Side-chain replacements in a minibinder against a Chitinophagaceae VWA domain-containing protein

The surface that the binder covers is largely helical and bordered by loops, with a nonpolar patch set among charged side chains. It belongs to a VWA domain-containing protein from Chitinophagaceae, and the binder is a helical miniprotein of 63 residues. All structures and outcomes described here are computational predictions, and none has been measured.

Target sequence: MLELTATSPKNFQKPCLCVLVLDVSSSMEGTPILELNGALKEFYNSINQDDEAAEKLEICIITFGSEVKCIQEPAKVDDFKMPSLVANGTTKLVDGIKLAIKQVELRKEYYKKHSPQYSRPMILIMTDGEPDSDQDVIGLSAIIRADMIAKKYTLHVLGTSGYNYSKIATFCPKELIYGIGSNYSRFFKWLSRSTDELSGGTSISDIAGSDFMEQSPIN

Starting binder sequence: VRTFEEVKAEVKEIAKRKDGPDAAADEIREVLAKFIEENGSPEVMDVLDAMYEVLNRIDDDDD

The two are predicted to dock like this:
Amino acid sequence: MLELTATSPKNFQKPCLCVLVLDVSSSMEGTPILELNGALKEFYNSINQDDEAAEKLEICIITFGSEVKCIQEPAKVDDFKMPSLVANGTTKLVDGIKLAIKQVELRKEYYKKHSPQYSRPMILIMTDGEPDSDQDVIGLSAIIRADMIAKKYTLHVLGTSGYNYSKIATFCPKELIYGIGSNYSRFFKWLSRSTDELSGGTSISDIAGSDFMEQSPIN
Amino acid sequence: VRTFEEVKAEVKEIAKRKDGPDAAADEIREVLAKFIEENGSPEVMDVLDAMYEVLNRIDDDDD
Repeated sequence: MLELTATSPKNFQKPCLCVLVLDVSSSMEGTPILELNGALKEFYNSINQDDEAAEKLEICIITFGSEVKCIQEPAKVDDFKMPSLVANGTTKLVDGIKLAIKQVELRKEYYKKHSPQYSRPMILIMTDGEPDSDQDVIGLSAIIRADMIAKKYTLHVLGTSGYNYSKIATFCPKELIYGIGSNYSRFFKWLSRSTDELSGGTSISDIAGSDFMEQSPIN
Repeated sequence: VRTFEEVKAEVKEIAKRKDGPDAAADEIREVLAKFIEENGSPEVMDVLDAMYEVLNRIDDDDD
């Protein structure tokens, strides 16, 4: 049994949904998709080895390319195997994010019926920011900004190497955009160790930035 | 046509209500969609980012 935090897993666990929204368009072909697959397996294994995270965290995986698919419905890691991703095709980015928001809404309804409390869901989007021309980023802008103001969920966009910052900034508040380059493994390792902090409903952007700033800042 | 300050005040009031985040989100979505449509400028997104930063930092009453 892995050593847990000072509090045991029996200490008031709340489910916390993490929706991964992953760009599998042709720009991810080759090394990028292989590195992402490896990082996802490390993430899955890390959560399985942490009893507290394994009991709290539910993972939903949505891919967007030429099609948008929920390839893993919300589940705890011991209830699924991490799928392998294949990259090709175009980029239905807005449709992918809208499906993620729908998955959050559906799972919150499930939690309200079966759990007295749940942590604020989080949506993590990995993309190079090159949506197809039919993707309505302006309409999405109103949705995301409103949802974040209302604290409906937390949301971050993780820009891959060479990502189009200005396109992403159209729909996502700038402080929620974080460039990860090709270092998926480093991000997912950080994420796997941050689950205790996320169980309180704090956004990843707040924790990641606040952790660096709080360790550095004198405030 | 509503000004930025009028929209911000309306959004702040909606967000303060204790109806829950899902109901607040639905109302705020309509307000922001209308504001974007009325303003039609690419710079409207910078204005909306400023609104988010102000409202996010207020932590719903430190009082």

Binder helix 2 lies against the target's Ala142 and Ala146, with salt bridges to Glu105, Lys108, Lys112 and Asp147. Helix 3 runs from the target's Ile138, past Arg145 and Ile149, to Lys151 and the loop around Pro173. Throughout, residues numbered above 100 belong to the target and the rest to the binder. Each trial is compared with the template, the best design so far.

Trial 1. A24G with M45H is computed to be strongly unfavorable. Histidine hydrogen-bonds to the backbone of Thr170 but loses the contacts that Met45 makes with Ile138 and Ser141. Gly24 gives up alanine's marginal contact with Ala150, and glycine tends to weaken helices. Either change could be responsible.

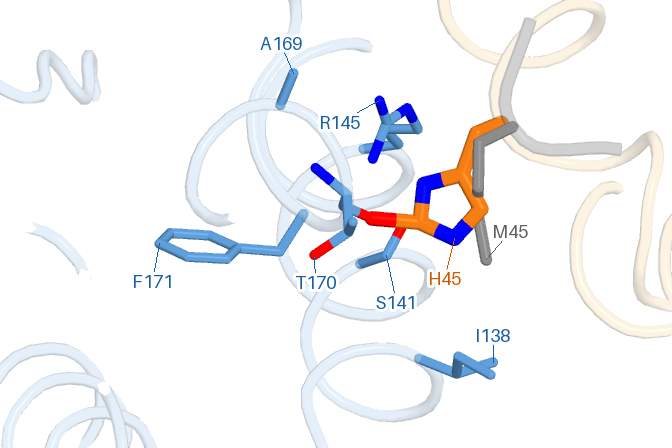
M45H near target Ile138, Ser141 and Thr170, with the old side chain in gray, the new one in orange and target residues in blue. Dashes in these pictures mark polar contacts in a single prediction; the text follows the consensus of the predictions, so the two can differ.

Trial 2. V11L with D22L is predicted to destabilize the complex greatly, leaving no reliable binding geometry. In the template, Val11 touches Ile149 and Asp22 pairs with Lys108 and Lys112. Leucine cannot form those salt bridges, a plausible cost, although extra bulk at position 11 may also matter.

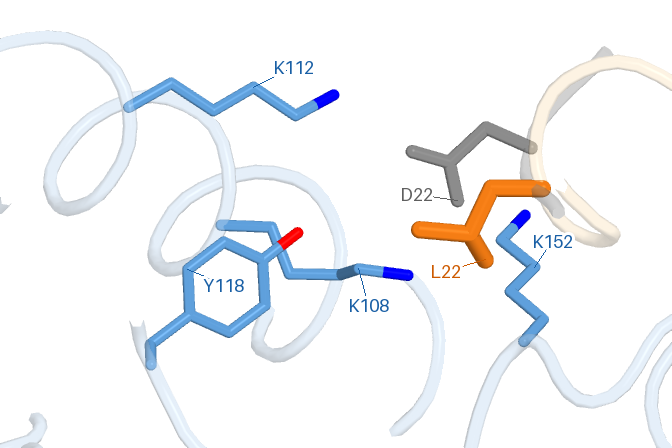
D22L, overlaid on the template's pose, near target Lys108 and Lys112.

Trial 3. I36F and Y52V together are computed to be highly unfavorable, and the binder cannot be placed with confidence. Tyr52 ordinarily spans Met148, Pro173, Glu175 and Leu176, a reach that valine probably lacks. Phenylalanine may also be too large where Ile36 meets Ala142.

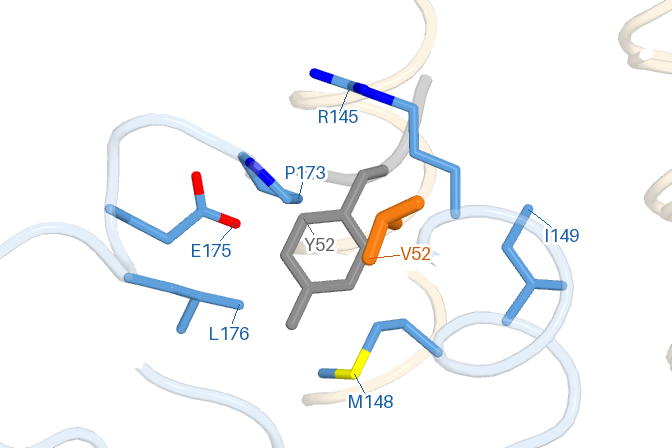
Y52V near target Met148, Pro173, Glu175 and Leu176.

Trial 4. For A25R with Y52I, the prediction is severe destabilization, with no trustworthy pose. Ala25 sits against Asp147 and Lys152, where arginine might find a partner but would bring bulk and a second positive charge. Isoleucine, like valine, probably cannot cover the surface beneath the Tyr52 ring.

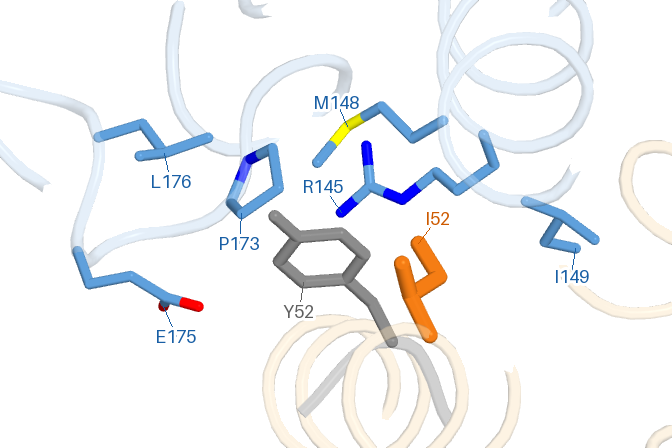
Y52I near target Met148, Pro173, Glu175 and Leu176.

Trial 5. P21W with M45E is computed to be very unfavorable, and the arrangement of the chains becomes uncertain. Tryptophan is much larger than the proline that rests against Lys152, while glutamate puts a charge where Met45 covers Ile138, Ser141 and Thr170. Crowding and charge burial are both possible causes.

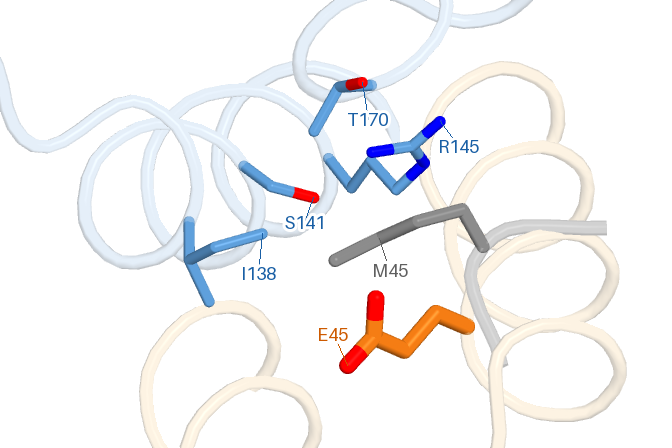
M45E, overlaid on the template's pose, near target Ile138, Ser141 and Thr170.

Trial 6. M45L with E53R is predicted to leave the stability of the complex about the same, and the template is retained. Arg53 forms a salt bridge with Glu175, removing a like-charge pairing, whereas Leu45 keeps only the Thr170 contact. A gain and a loss may be cancelling.

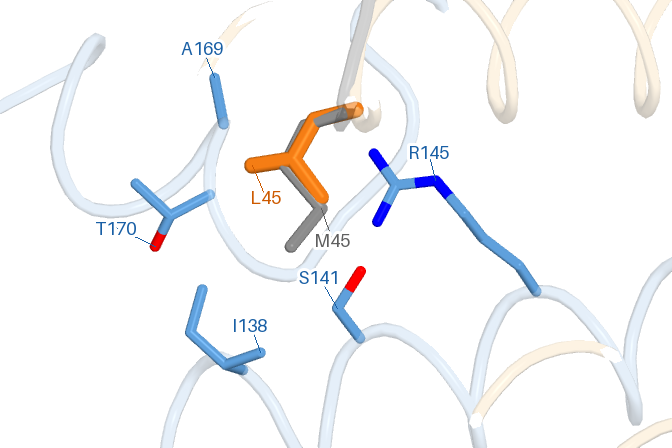
M45L near target Ile138, Ser141 and Thr170.

Trial 7. The replacements P21H and L32M are computed to be unfavorable. His21 trades proline's contact with Lys152 for one with Lys151 and a hydrogen bond to the Ala150 backbone. Met32 keeps leucine's contacts with Arg145 and Ala146 but loses Ala142. Along helix 3, Tyr52 changes partners and the Asp46 salt bridge to Lys174 disappears, suggesting that the binder sits less well overall.

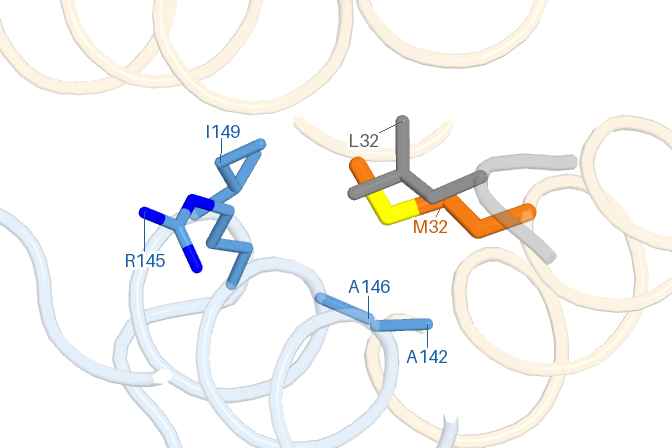
L32M near target Ala142, Arg145 and Ala146.

Trial 8. Combining A33Y with D49Y is predicted to destabilize the complex sharply, and no dependable pose emerges. Tyrosine at position 49 cannot reproduce aspartate's salt bridge with Arg145. Ala33 only grazes Ala142, and a large ring there may obstruct the approach of the helix.

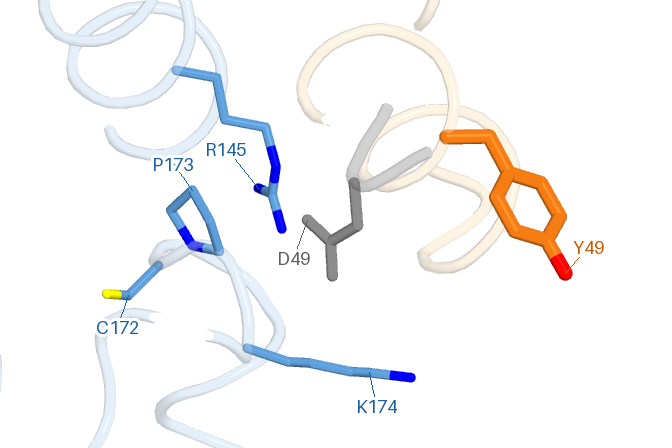
D49Y, overlaid on the template's pose, near target Arg145, Pro173 and Lys174.

Trial 9. A25F with M45E is computed to be strongly unfavorable, with the binder's position unresolved. Phenylalanine may not fit where Ala25 meets Asp147 and Lys152, and glutamate again replaces the methionine beside Ile138. Both variants carrying Glu45 fare badly, but neither isolates it.

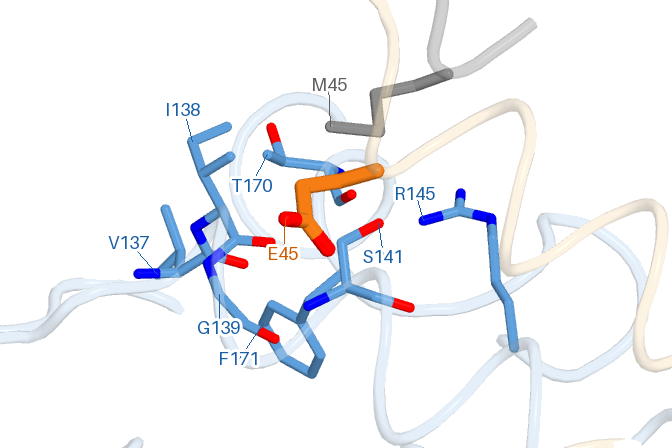
M45E, overlaid on the template's pose, near target Ile138, Ser141 and Thr170.

Trial 10. E53R with D63Q is predicted to stabilize the complex, and this variant becomes the template. Arg53 again turns a like-charge pairing with Glu175 into a salt bridge, now with Met45 intact, and Asp22 gains a close contact with Lys108. Position 63 has no lasting target contact before or after. The new ion pair is the likelier explanation, though removing a terminal negative charge could contribute.

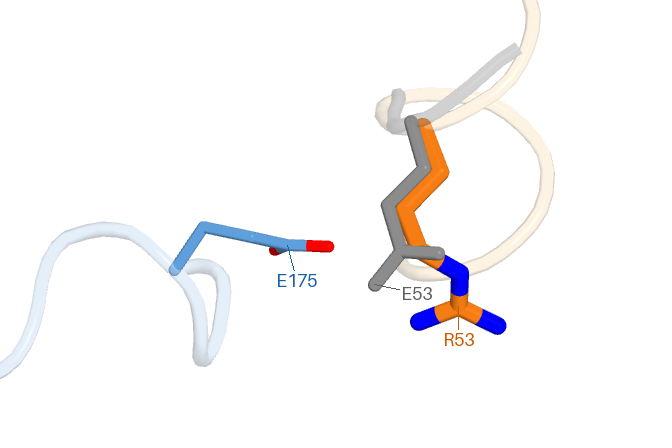
E53R beside target Glu175.

Trial 11. D22E with R57M is computed to be markedly unfavorable. Glu22 keeps the salt bridge to Lys108 but loses Lys112 and comes near the like-charged Glu105, which also loses its pairing with binder Arg29. Asp49 gains loop contacts, and position 57 stays off the target. The longer acid appears to upset a closely fitted charge network.

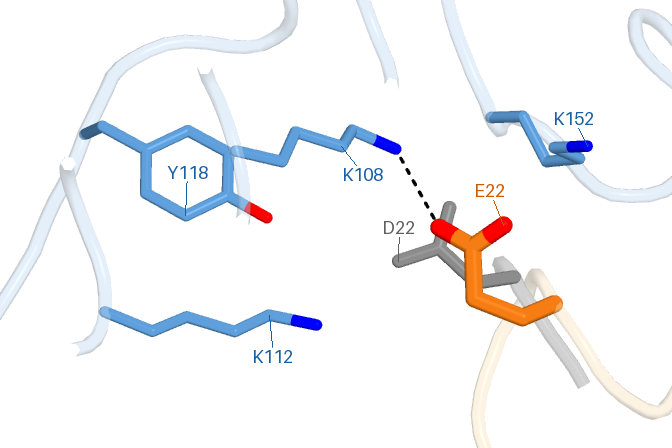
D22E near target Lys108 and Lys112.

Trial 12. Destabilization of the complex is predicted for L32F with Y52M. Phe32 keeps leucine's contacts and adds Ile149. Met52 retains Ile149 and Pro173 and gains Arg145, but lets go of Met148 and Glu175. Elsewhere, Ile36 leaves Ala142, Met51 leaves Ile149 and Asp46 no longer pairs with Lys174, losses that seem to outweigh the additions.

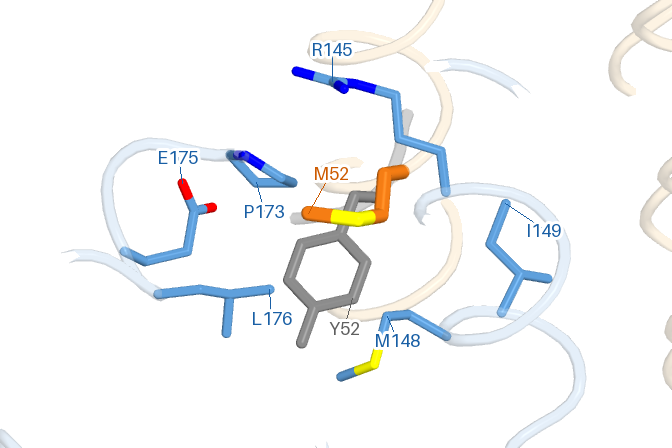
Y52M near target Arg145, Met148, Ile149, Pro173 and Glu175.

Trial 13. A15F with R53D is computed to be highly unfavorable. Phe15 reaches Ile149 and Ala150, where alanine only brushes Ile149, and Val11 loses its contact there. Asp53 exchanges the salt bridge with Glu175 for a like-charge pairing. Repulsion is a likely cause, although the ring's share is unknown.

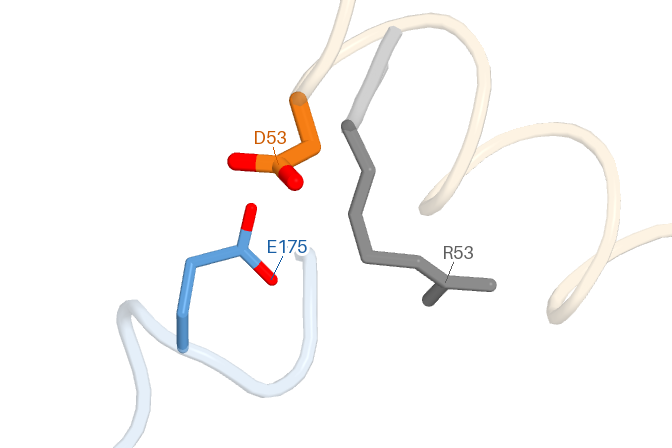
R53D beside target Glu175.

Trial 14. A25F with Y52M is predicted to destabilize the complex severely, and no credible pose is found. Met52 is compatible with a defined pose in trial 12, so suspicion falls on the bulk of Phe25 against Asp147 and Lys152, in keeping with the other enlargements of Ala25.

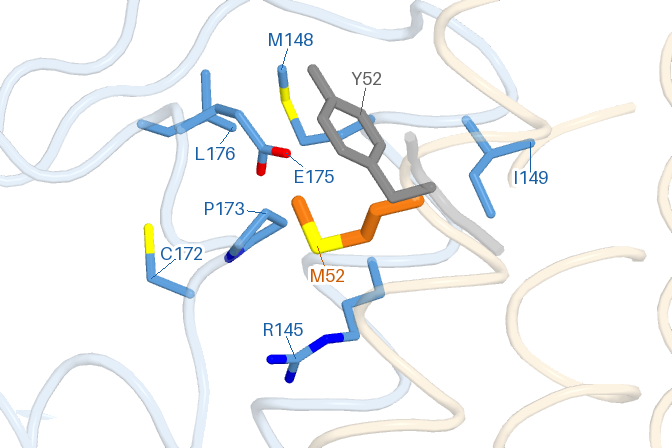
Y52M, overlaid on the template's pose, near target Met148, Ile149, Pro173 and Glu175.

Trial 15. A15L with D59Q is computed to be favorable, and both replacements are carried forward. Leu15 makes firmer contact with Ile149 than alanine does, taking over from Val11. Whereas Asp59 has no steady partner, Gln59 hydrogen-bonds to the Ile149 backbone and lies against Lys151. Asp60 regains its salt bridge with Lys151, and Asp49 bonds to the Lys174 backbone. Either replacement, or both, may account for the gain.

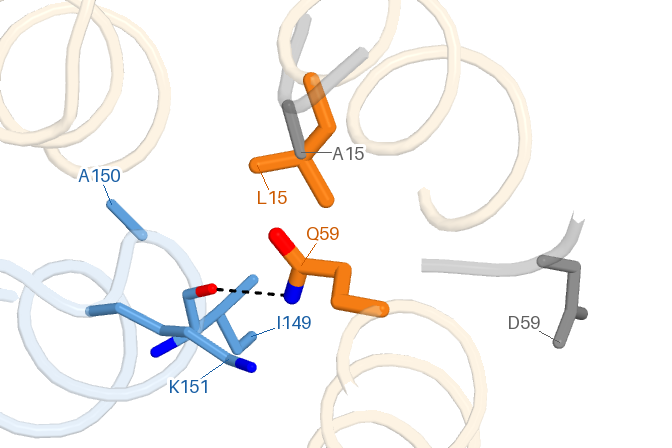
D59Q and A15L near target Ile149, Ala150 and Lys151, with the earlier binder overlaid on the variant's pose.

The best design overall is that of trial 15, which carries A15L, E53R, D59Q and D63Q. Its interface is modelled with confidence, and it is predicted to bind far better than the starting design.

Final binder sequence: VRTFEEVKAEVKEILKRKDGPDAAADEIREVLAKFIEENGSPEVMDVLDAMYRVLNRIQDDDQ

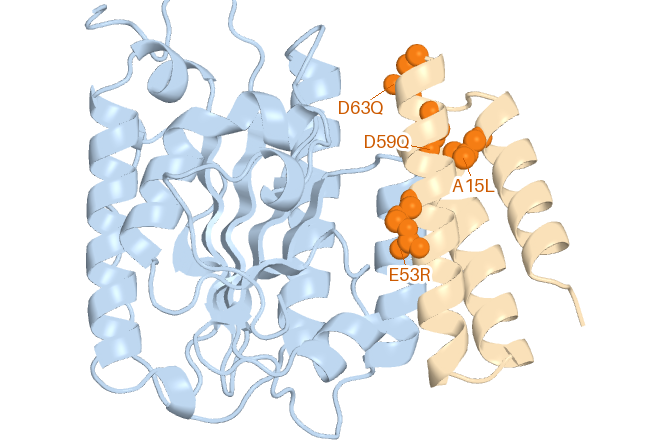
The final complex, with the target in pale blue, the binder in pale orange and side chains that differ from the start as orange spheres.

Because the replacements come in pairs, preferences at single positions remain inferences. The predictions favor nonpolar cover of the target's central patch, with Leu15, Met51 and Leu55 around Ile149, and Ile28, Leu32 and Ile36 over Ala146 and Ala142. They also favor the long, uncharged Met45 beside Ile138 and the broad ring of Tyr52 across Met148 and Pro173.

Around this core, the favored side chains complement the target's charges: Asp22 for Lys108 and Lys112, Arg29 for Glu105 and Asp147, Asp46 for Lys174, Asp49 for Arg145, Arg53 for Glu175 and Asp60 for Lys151. Gln59 adds a hydrogen bond to the target backbone. The predictions argue against bulk at position 25, a polar or charged residue at 45, loss of the ring at 52, an acid at 53, and replacing the aspartates at 22 and 49.